Client: An isoleucine sits amid charged side chains on a helical face of my target, a bacterial macro domain-containing protein. What does that surface want from an antibody Fv?

The target sequence is: MKYKIIQDDVFNHKDCYYAHCISRDYALGAGIAVEFNRRYNMKKILIELSKEKPETLKEKCIEVDNVFNLITKDRYWQIPSYKSLEESLIEMREKISENKNIKRLVMPKIGCGLDRLSWDKVEPMIKDIFKDLDIEIVVCYL

The starting Fv is: VH: QVQLVQSGAEVKKPGASVKVSCKASGYIPNNIAFHWVRQAPGQGLEWMGYIQLKSGDTKYNEKFKGKATMTSDTSASTAYMELSSLRSDDTAVYYCARGLAVYSRALKYWGQGTTVTVSS VL: DIVMTQSPSTLSASVGDRVTITCKASQSIDDELAWYQQKPGKAPKLLISDASTLQSGVPSRFSGSGSGTEFTLTISSLQPDDFATYFCQQALTDSLTFGQGTKLEIK

Consultant: That residue is I90. Every structure and binding effect here is computed rather than measured, and may be mistaken. H: and L: mark the binder's heavy and light chains, target residues have no prefix, and numbering is sequential along each chain.

In CDR-H1, H:Y27 rests against I90, R93 and I129, while H:N30 hydrogen-bonds to D128 and K131. In CDR-H3, H:L100 covers E87 and I90, H:Y103 lies against Y82 and K83, and the backbone hydrogen-bonds to E86. L:E32 and L:D50 form salt bridges with K83. Each variant is built on and compared with the incumbent, the best design so far.

Client: What happens with H:L100G + H:Y103W + L:E32D + L:T53V?

Consultant: It comes out far behind in the prediction. No reliable bound arrangement emerges, so the new contacts are unknown. Glycine removes the side chain covering I90, tryptophan adds bulk beside Y82, and aspartate shortens the reach toward K83, while L:T53 only grazes K60 to begin with. No substitution can be blamed individually.

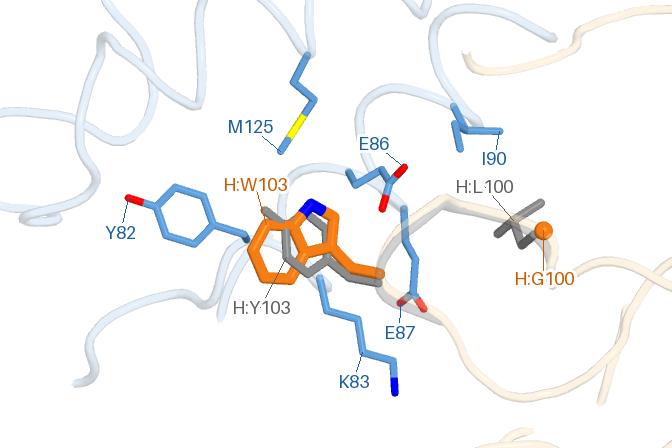
H:Y103W and H:L100G near Y82, K83, E87 and I90, with old side chains gray, new ones orange and target residues blue. The close-ups each come from a single predicted structure, whose polar contacts are dashed; the description keeps to bonds found in a majority of the models.

Client: And H:Y27F alone?

Consultant: It is predicted to boost binding and becomes the incumbent. The ring keeps I90, R93 and I129 and also meets D128, although L:L54 loses contact with K58. Only a hydroxyl is removed, so I infer that a less polar ring suits this isoleucine-lined patch.

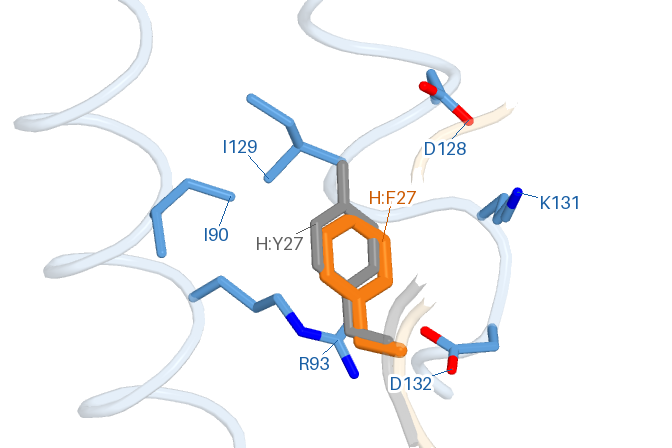
H:Y27F beside target residues I90, R93, D128 and I129.

Client: What about H:F27Y + H:Q52E?

Consultant: The pair is predicted to diminish binding. Tyrosine gives up the D128 contact, and H:52 in CDR-H2 has no consistent partner as either residue. The restored hydroxyl is a plausible cause, though extra negative charge may also matter against this acid-rich face.

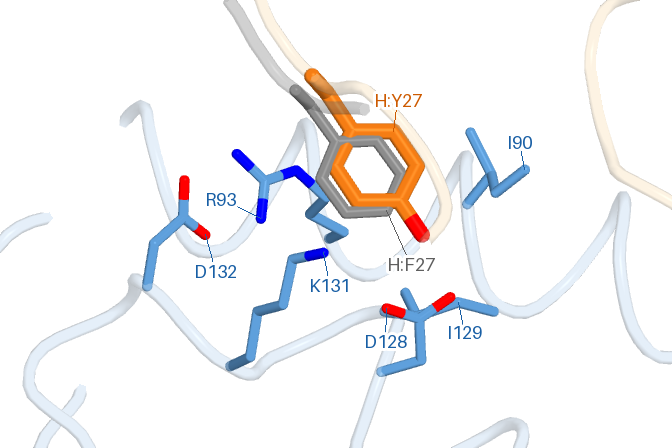
H:F27Y with the target's I90, R93, D128 and I129.

Client: How does H:F27Q + H:L100F + H:Y103M + H:S104I fare?

Consultant: It falls far behind in the prediction, and the Fv cannot be placed with confidence. In the incumbent, H:F27 and H:L100 both meet I90, H:Y103 spans Y82, K83, E86 and M125, and H:S104 skims E86 and E87. Losing the rings at H:27 and H:103 could undo packing in both loops, but the effects are inseparable.

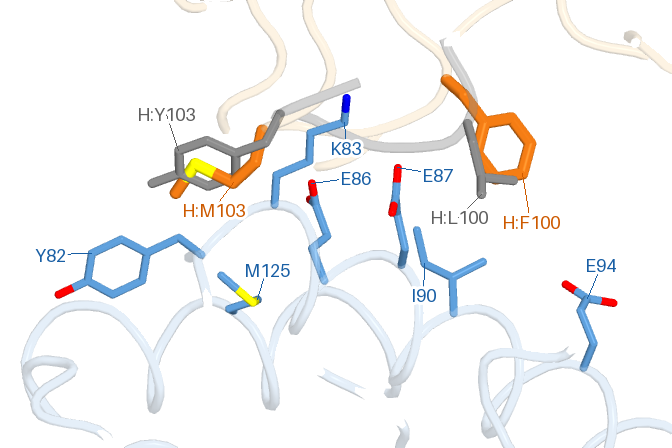
H:Y103M and H:L100F near target residues Y82, K83, I90 and M125.

Client: And H:N30S + H:L100Y + H:Y103V + L:D50A?

Consultant: This set is predicted to diminish binding sharply. With no dependable complex, I can only reason from the old contacts. Serine shortens the side chain bonding to D128 and K131, tyrosine may crowd I90, valine offers Y82 less surface, and alanine cannot form a salt bridge with K83.

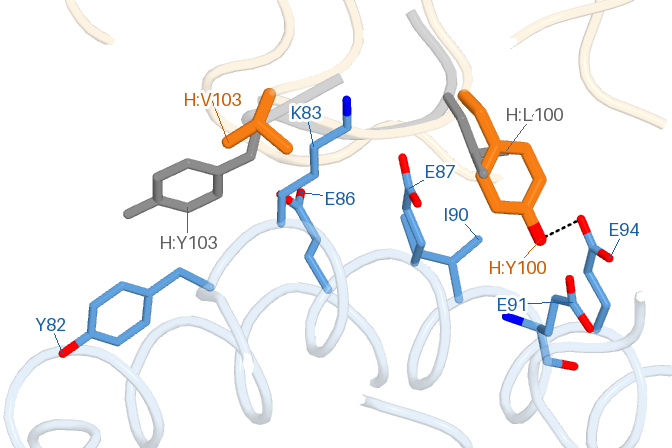
H:L100Y and H:Y103V beside the target's Y82, K83, E86 and I90.

Client: What does H:Y103T + L:D50N do?

Consultant: It also lands far behind in the prediction, again without a trustworthy placement. Threonine is probably too small to stretch from Y82 to M125, and asparagine removes a charge paired with K83. Any relief of the repulsion between L:D50 and nearby E87 apparently fails to compensate.

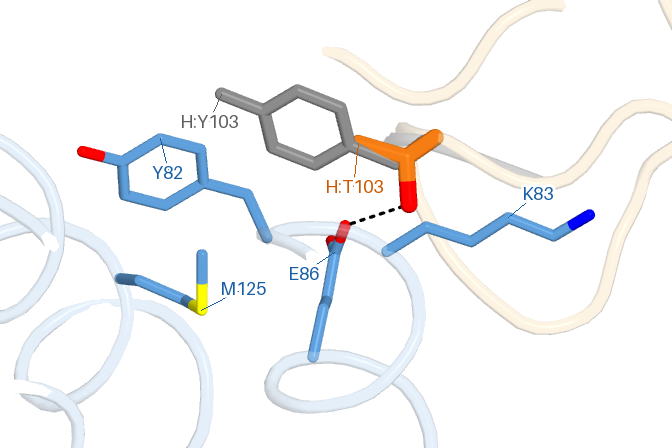
H:Y103T with target residues Y82, K83, E86 and M125.

Client: How about H:N31E + H:A101G?

Consultant: That comes out far ahead in the prediction, and both substitutions carry forward. H:N31 has no regular partner, and its replacement only brushes D128. H:A101 presses against E86 and I90, which glycine scarcely reaches. These contacts don't explain the gain. Glycine might let CDR-H3 settle more comfortably against the helix, but the credit belongs to the pair.

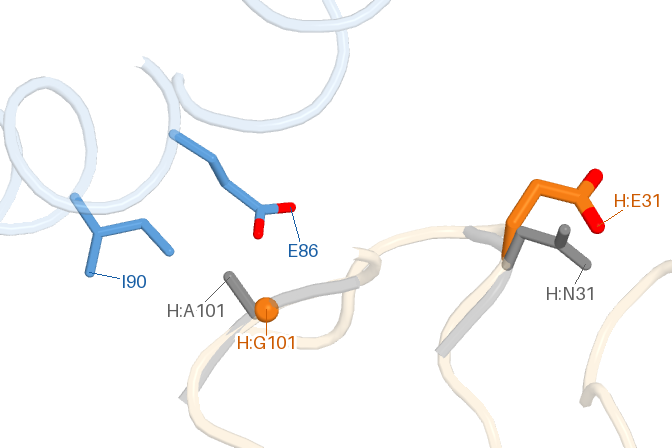
H:A101G and H:N31E, shown with the target's E86 and I90.

Client: And H:N30T + H:A33K + H:Q52K + H:L100M?

Consultant: Together they are predicted to boost binding, giving a new incumbent. Threonine preserves the hydrogen bonds to D128 and K131, with less packing against D128. Methionine covers E87 and I90 as leucine does, and H:S104 gains a hydrogen bond to E87. Neither H:33 nor H:52 engages the target steadily, before or after, although lysines might complement its acidic residues from a distance.

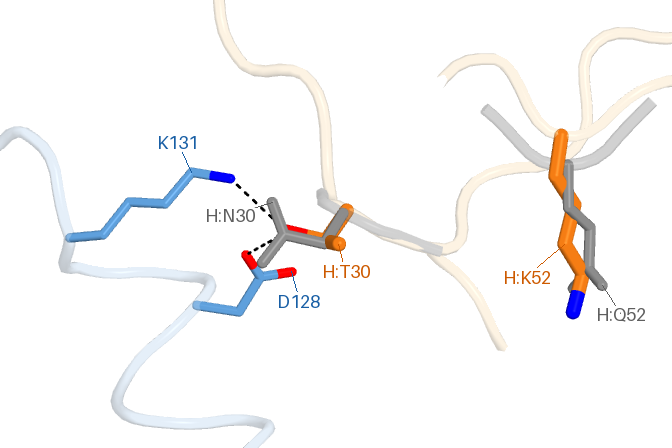
H:N30T and H:Q52K, shown with target residues D128 and K131.

Client: What follows from H:F27Y + H:G101S?

Consultant: Predicted binding diminishes greatly. Tyrosine retains I90, R93 and I129, while serine now presses against E86 and hydrogen-bonds to it. I suspect a side chain at H:101 crowds the loop, though the tyrosine may contribute. An added hydrogen bond need not improve an interface.

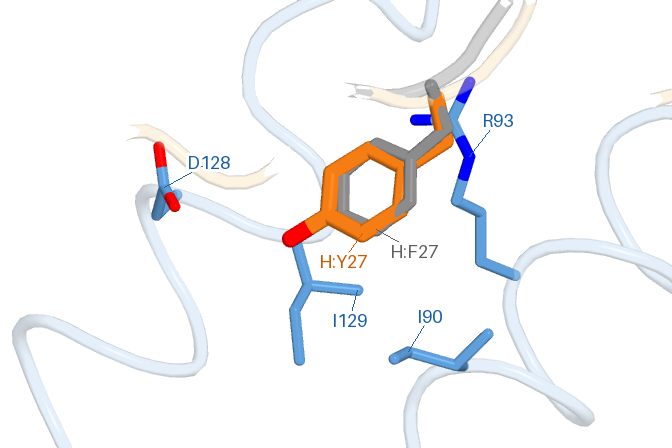
H:F27Y near the target's I90, R93, D128 and I129.

Client: And from H:F27Y + H:M100I + H:S104D + L:T93D?

Consultant: This variant comes out behind in the prediction. Tyrosine keeps the same neighbors, and L:93 stays out of steady contact. Isoleucine holds I90 but loses E87. Aspartate at H:104 meets K83, yet replaces the hydrogen bond to E87 with a like charge beside it, a plausible penalty.

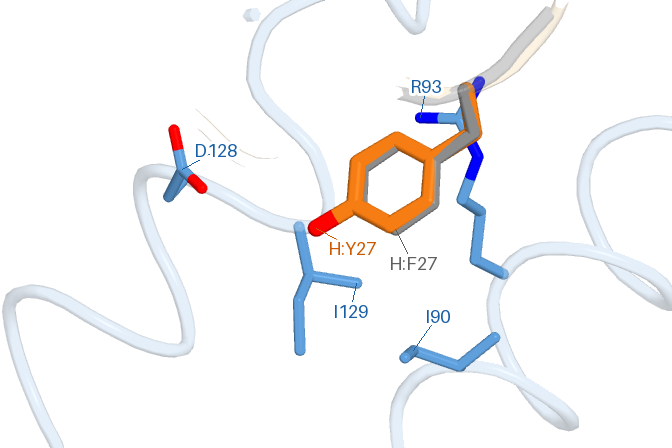
H:F27Y among target residues I90, R93, D128 and I129.

Client: Where does H:F27W + L:D50L stand?

Consultant: Far behind the incumbent in the prediction. Tryptophan keeps the ring's contacts and adds D128, including a hydrogen bond to its backbone. Leucine lies against K83 but forfeits the salt bridge, and H:S104 loses its bond to E87. Either the larger ring or the lost polar pairing could be responsible.

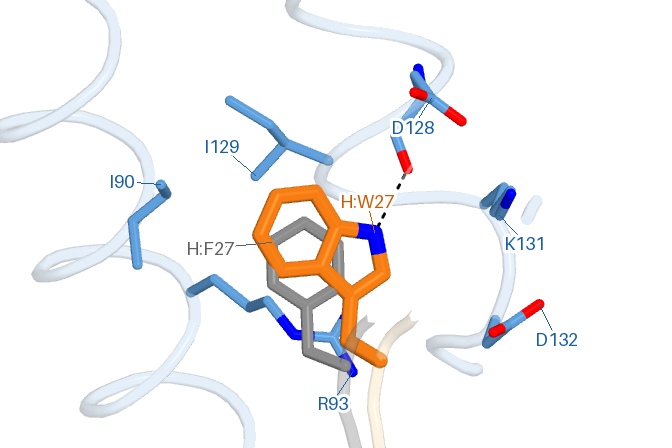
H:F27W beside the target's I90, R93, D128 and I129.

Client: What about L:E32D by itself?

Consultant: Predicted binding is essentially unchanged, so the incumbent keeps L:E32. The shorter aspartate still forms the salt bridge with K83, suggesting that either acid can reach this flexible lysine.

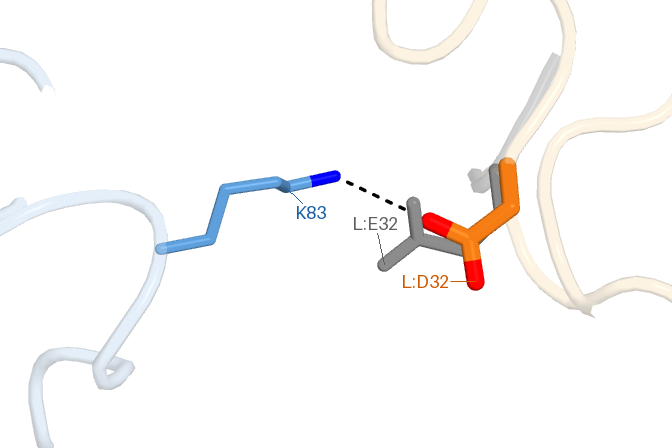
L:E32D next to target residue K83.

Client: And H:P29K + H:Y103W?

Consultant: They are predicted to diminish binding substantially. Where proline only grazes D128, lysine forms salt bridges with E86 and D128, and elsewhere the L:V58 backbone gains a bond to K58. However, H:T30 loses its hydrogen bonds to D128 and K131, perhaps because proline helps shape CDR-H1. Tryptophan keeps Y82, K83 and E86 but misses M125.

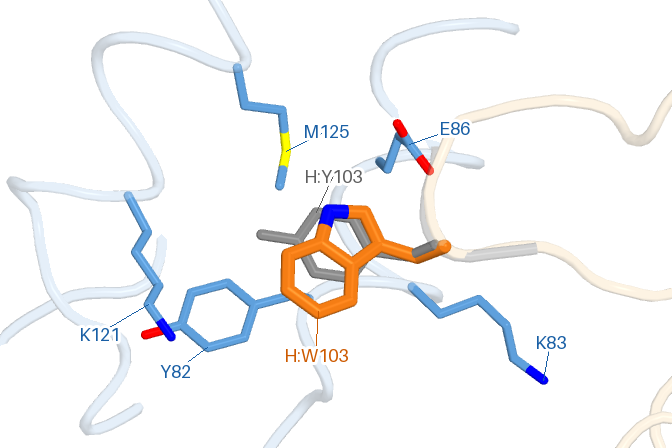
H:Y103W with the target's Y82, K83, E86, K121 and M125.

Client: How does H:F27Q + H:T30R + H:V102H + H:Y103L compare?

Consultant: It trails far behind in the prediction. Glutamine retains R93 but loses I90 and I129, arginine keeps only the backbone bond to D128, and leucine falls short of M125. Histidine adds a hydrogen bond to E86, and H:M100 picks up E91, but these gains seem too small to cover the losses.

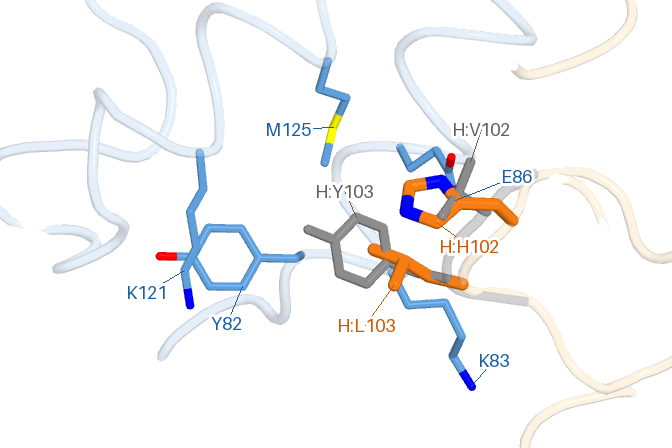
H:Y103L and H:V102H near target residues Y82, K83, E86 and M125.

Client: What of H:F27Y + L:T53S?

Consultant: It comes out about level in the prediction, and the incumbent stays. Either ring meets I90, R93 and I129, and neither residue at L:53 has a lasting contact. Phenylalanine's earlier advantage may therefore depend on its surroundings, or be offset here by the serine.

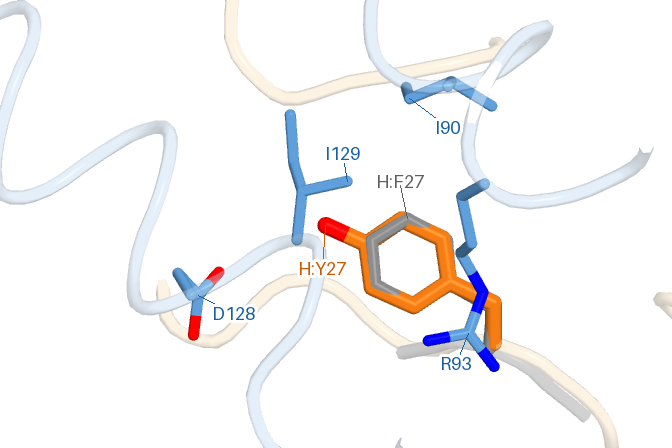
H:F27Y alongside the target's I90, R93, D128 and I129.

Client: And H:F27K?

Consultant: That single substitution is predicted to diminish binding severely. Lysine keeps R93 and I129 and gains both a salt bridge with D128 and a hydrogen bond to its backbone. But it loses I90 and brings positive charge close to K131. The patch appears to value nonpolar coverage above an extra ion pair.

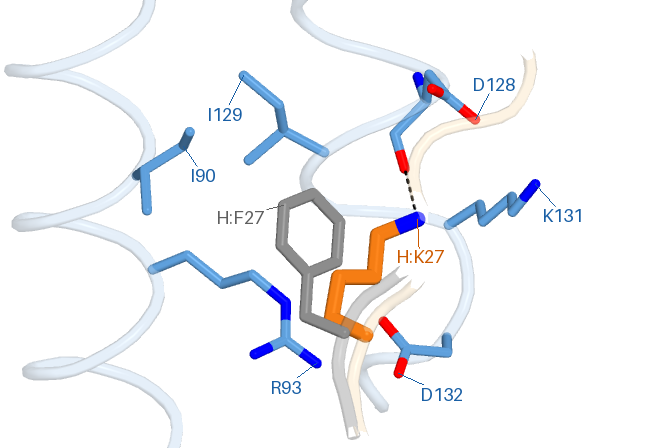
H:F27K amid target residues I90, R93, D128, I129 and K131.

Client: What happens with H:I28L + H:Y103L + L:E32G + L:D50L?

Consultant: The prediction puts it behind. H:28 loses its backbone bond to K131, H:103 loses M125, and the light chain's salt bridges to K83 disappear. H:S104 also releases E87, while the L:V58 backbone gains a bond to K58. Any of those losses could contribute, though the contacts don't explain why the setback is milder than for several smaller changes.

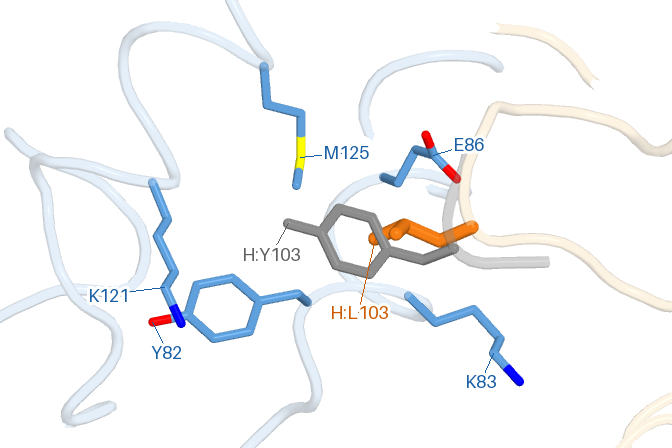
H:Y103L beside the target's Y82, K83, E86 and M125.

Client: Which design is best overall?

Consultant: The one carrying H:Y27F + H:N30T + H:N31E + H:A33K + H:Q52K + H:L100M + H:A101G, with the light chain unchanged. It comes out far ahead of the start in the prediction, and its interface is modelled with confidence.

Its sequence is: VH: QVQLVQSGAEVKKPGASVKVSCKASGFIPTEIKFHWVRQAPGQGLEWMGYIKLKSGDTKYNEKFKGKATMTSDTSASTAYMELSSLRSDDTAVYYCARGMGVYSRALKYWGQGTTVTVSS VL: DIVMTQSPSTLSASVGDRVTITCKASQSIDDELAWYQQKPGKAPKLLISDASTLQSGVPSRFSGSGSGTEFTLTISSLQPDDFATYFCQQALTDSLTFGQGTKLEIK

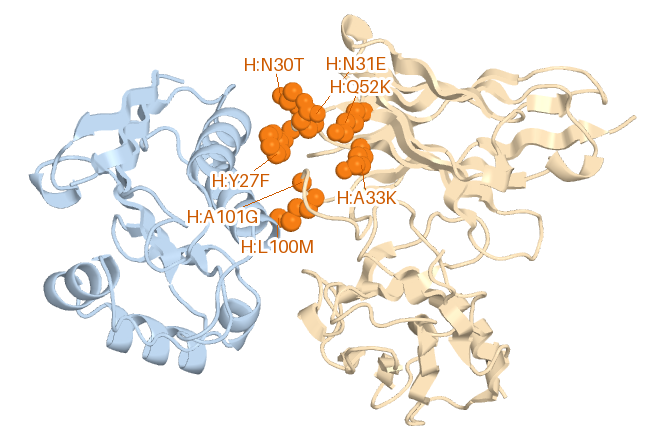
The whole final complex, with the target pale blue, the binder pale orange and side chains that differ from the start as orange spheres.

Client: So what does this target want from a binder?

Consultant: The predictions favor nonpolar cover over I90, with polar partners around it. That means phenylalanine at H:27 against I90, R93 and I129, with tyrosine sometimes comparable, and methionine or leucine at H:100. They favor tyrosine at H:103, spanning Y82 to M125. Every variant replacing it falls behind, though always with other substitutions present. Glycine at H:101 is favored in combination with H:E31.

Around that core, the favored designs bond to D128 and K131 through threonine or asparagine at H:30, to K131 through the H:I28 backbone, and to E86 through the backbone of H:V102 and H:Y103. A neutral serine at H:104 suits E87, and acids at L:32 and L:50 pair with K83, with either length tolerated at L:32.

The clearest thing to avoid is lysine at H:27. Less directly, the predictions discourage glutamine or tryptophan there, serine at H:101, an acid at H:104, and replacing H:P29 or L:D50. They favor preserving the existing packing and hydrogen bonds over trading them for a new polar contact.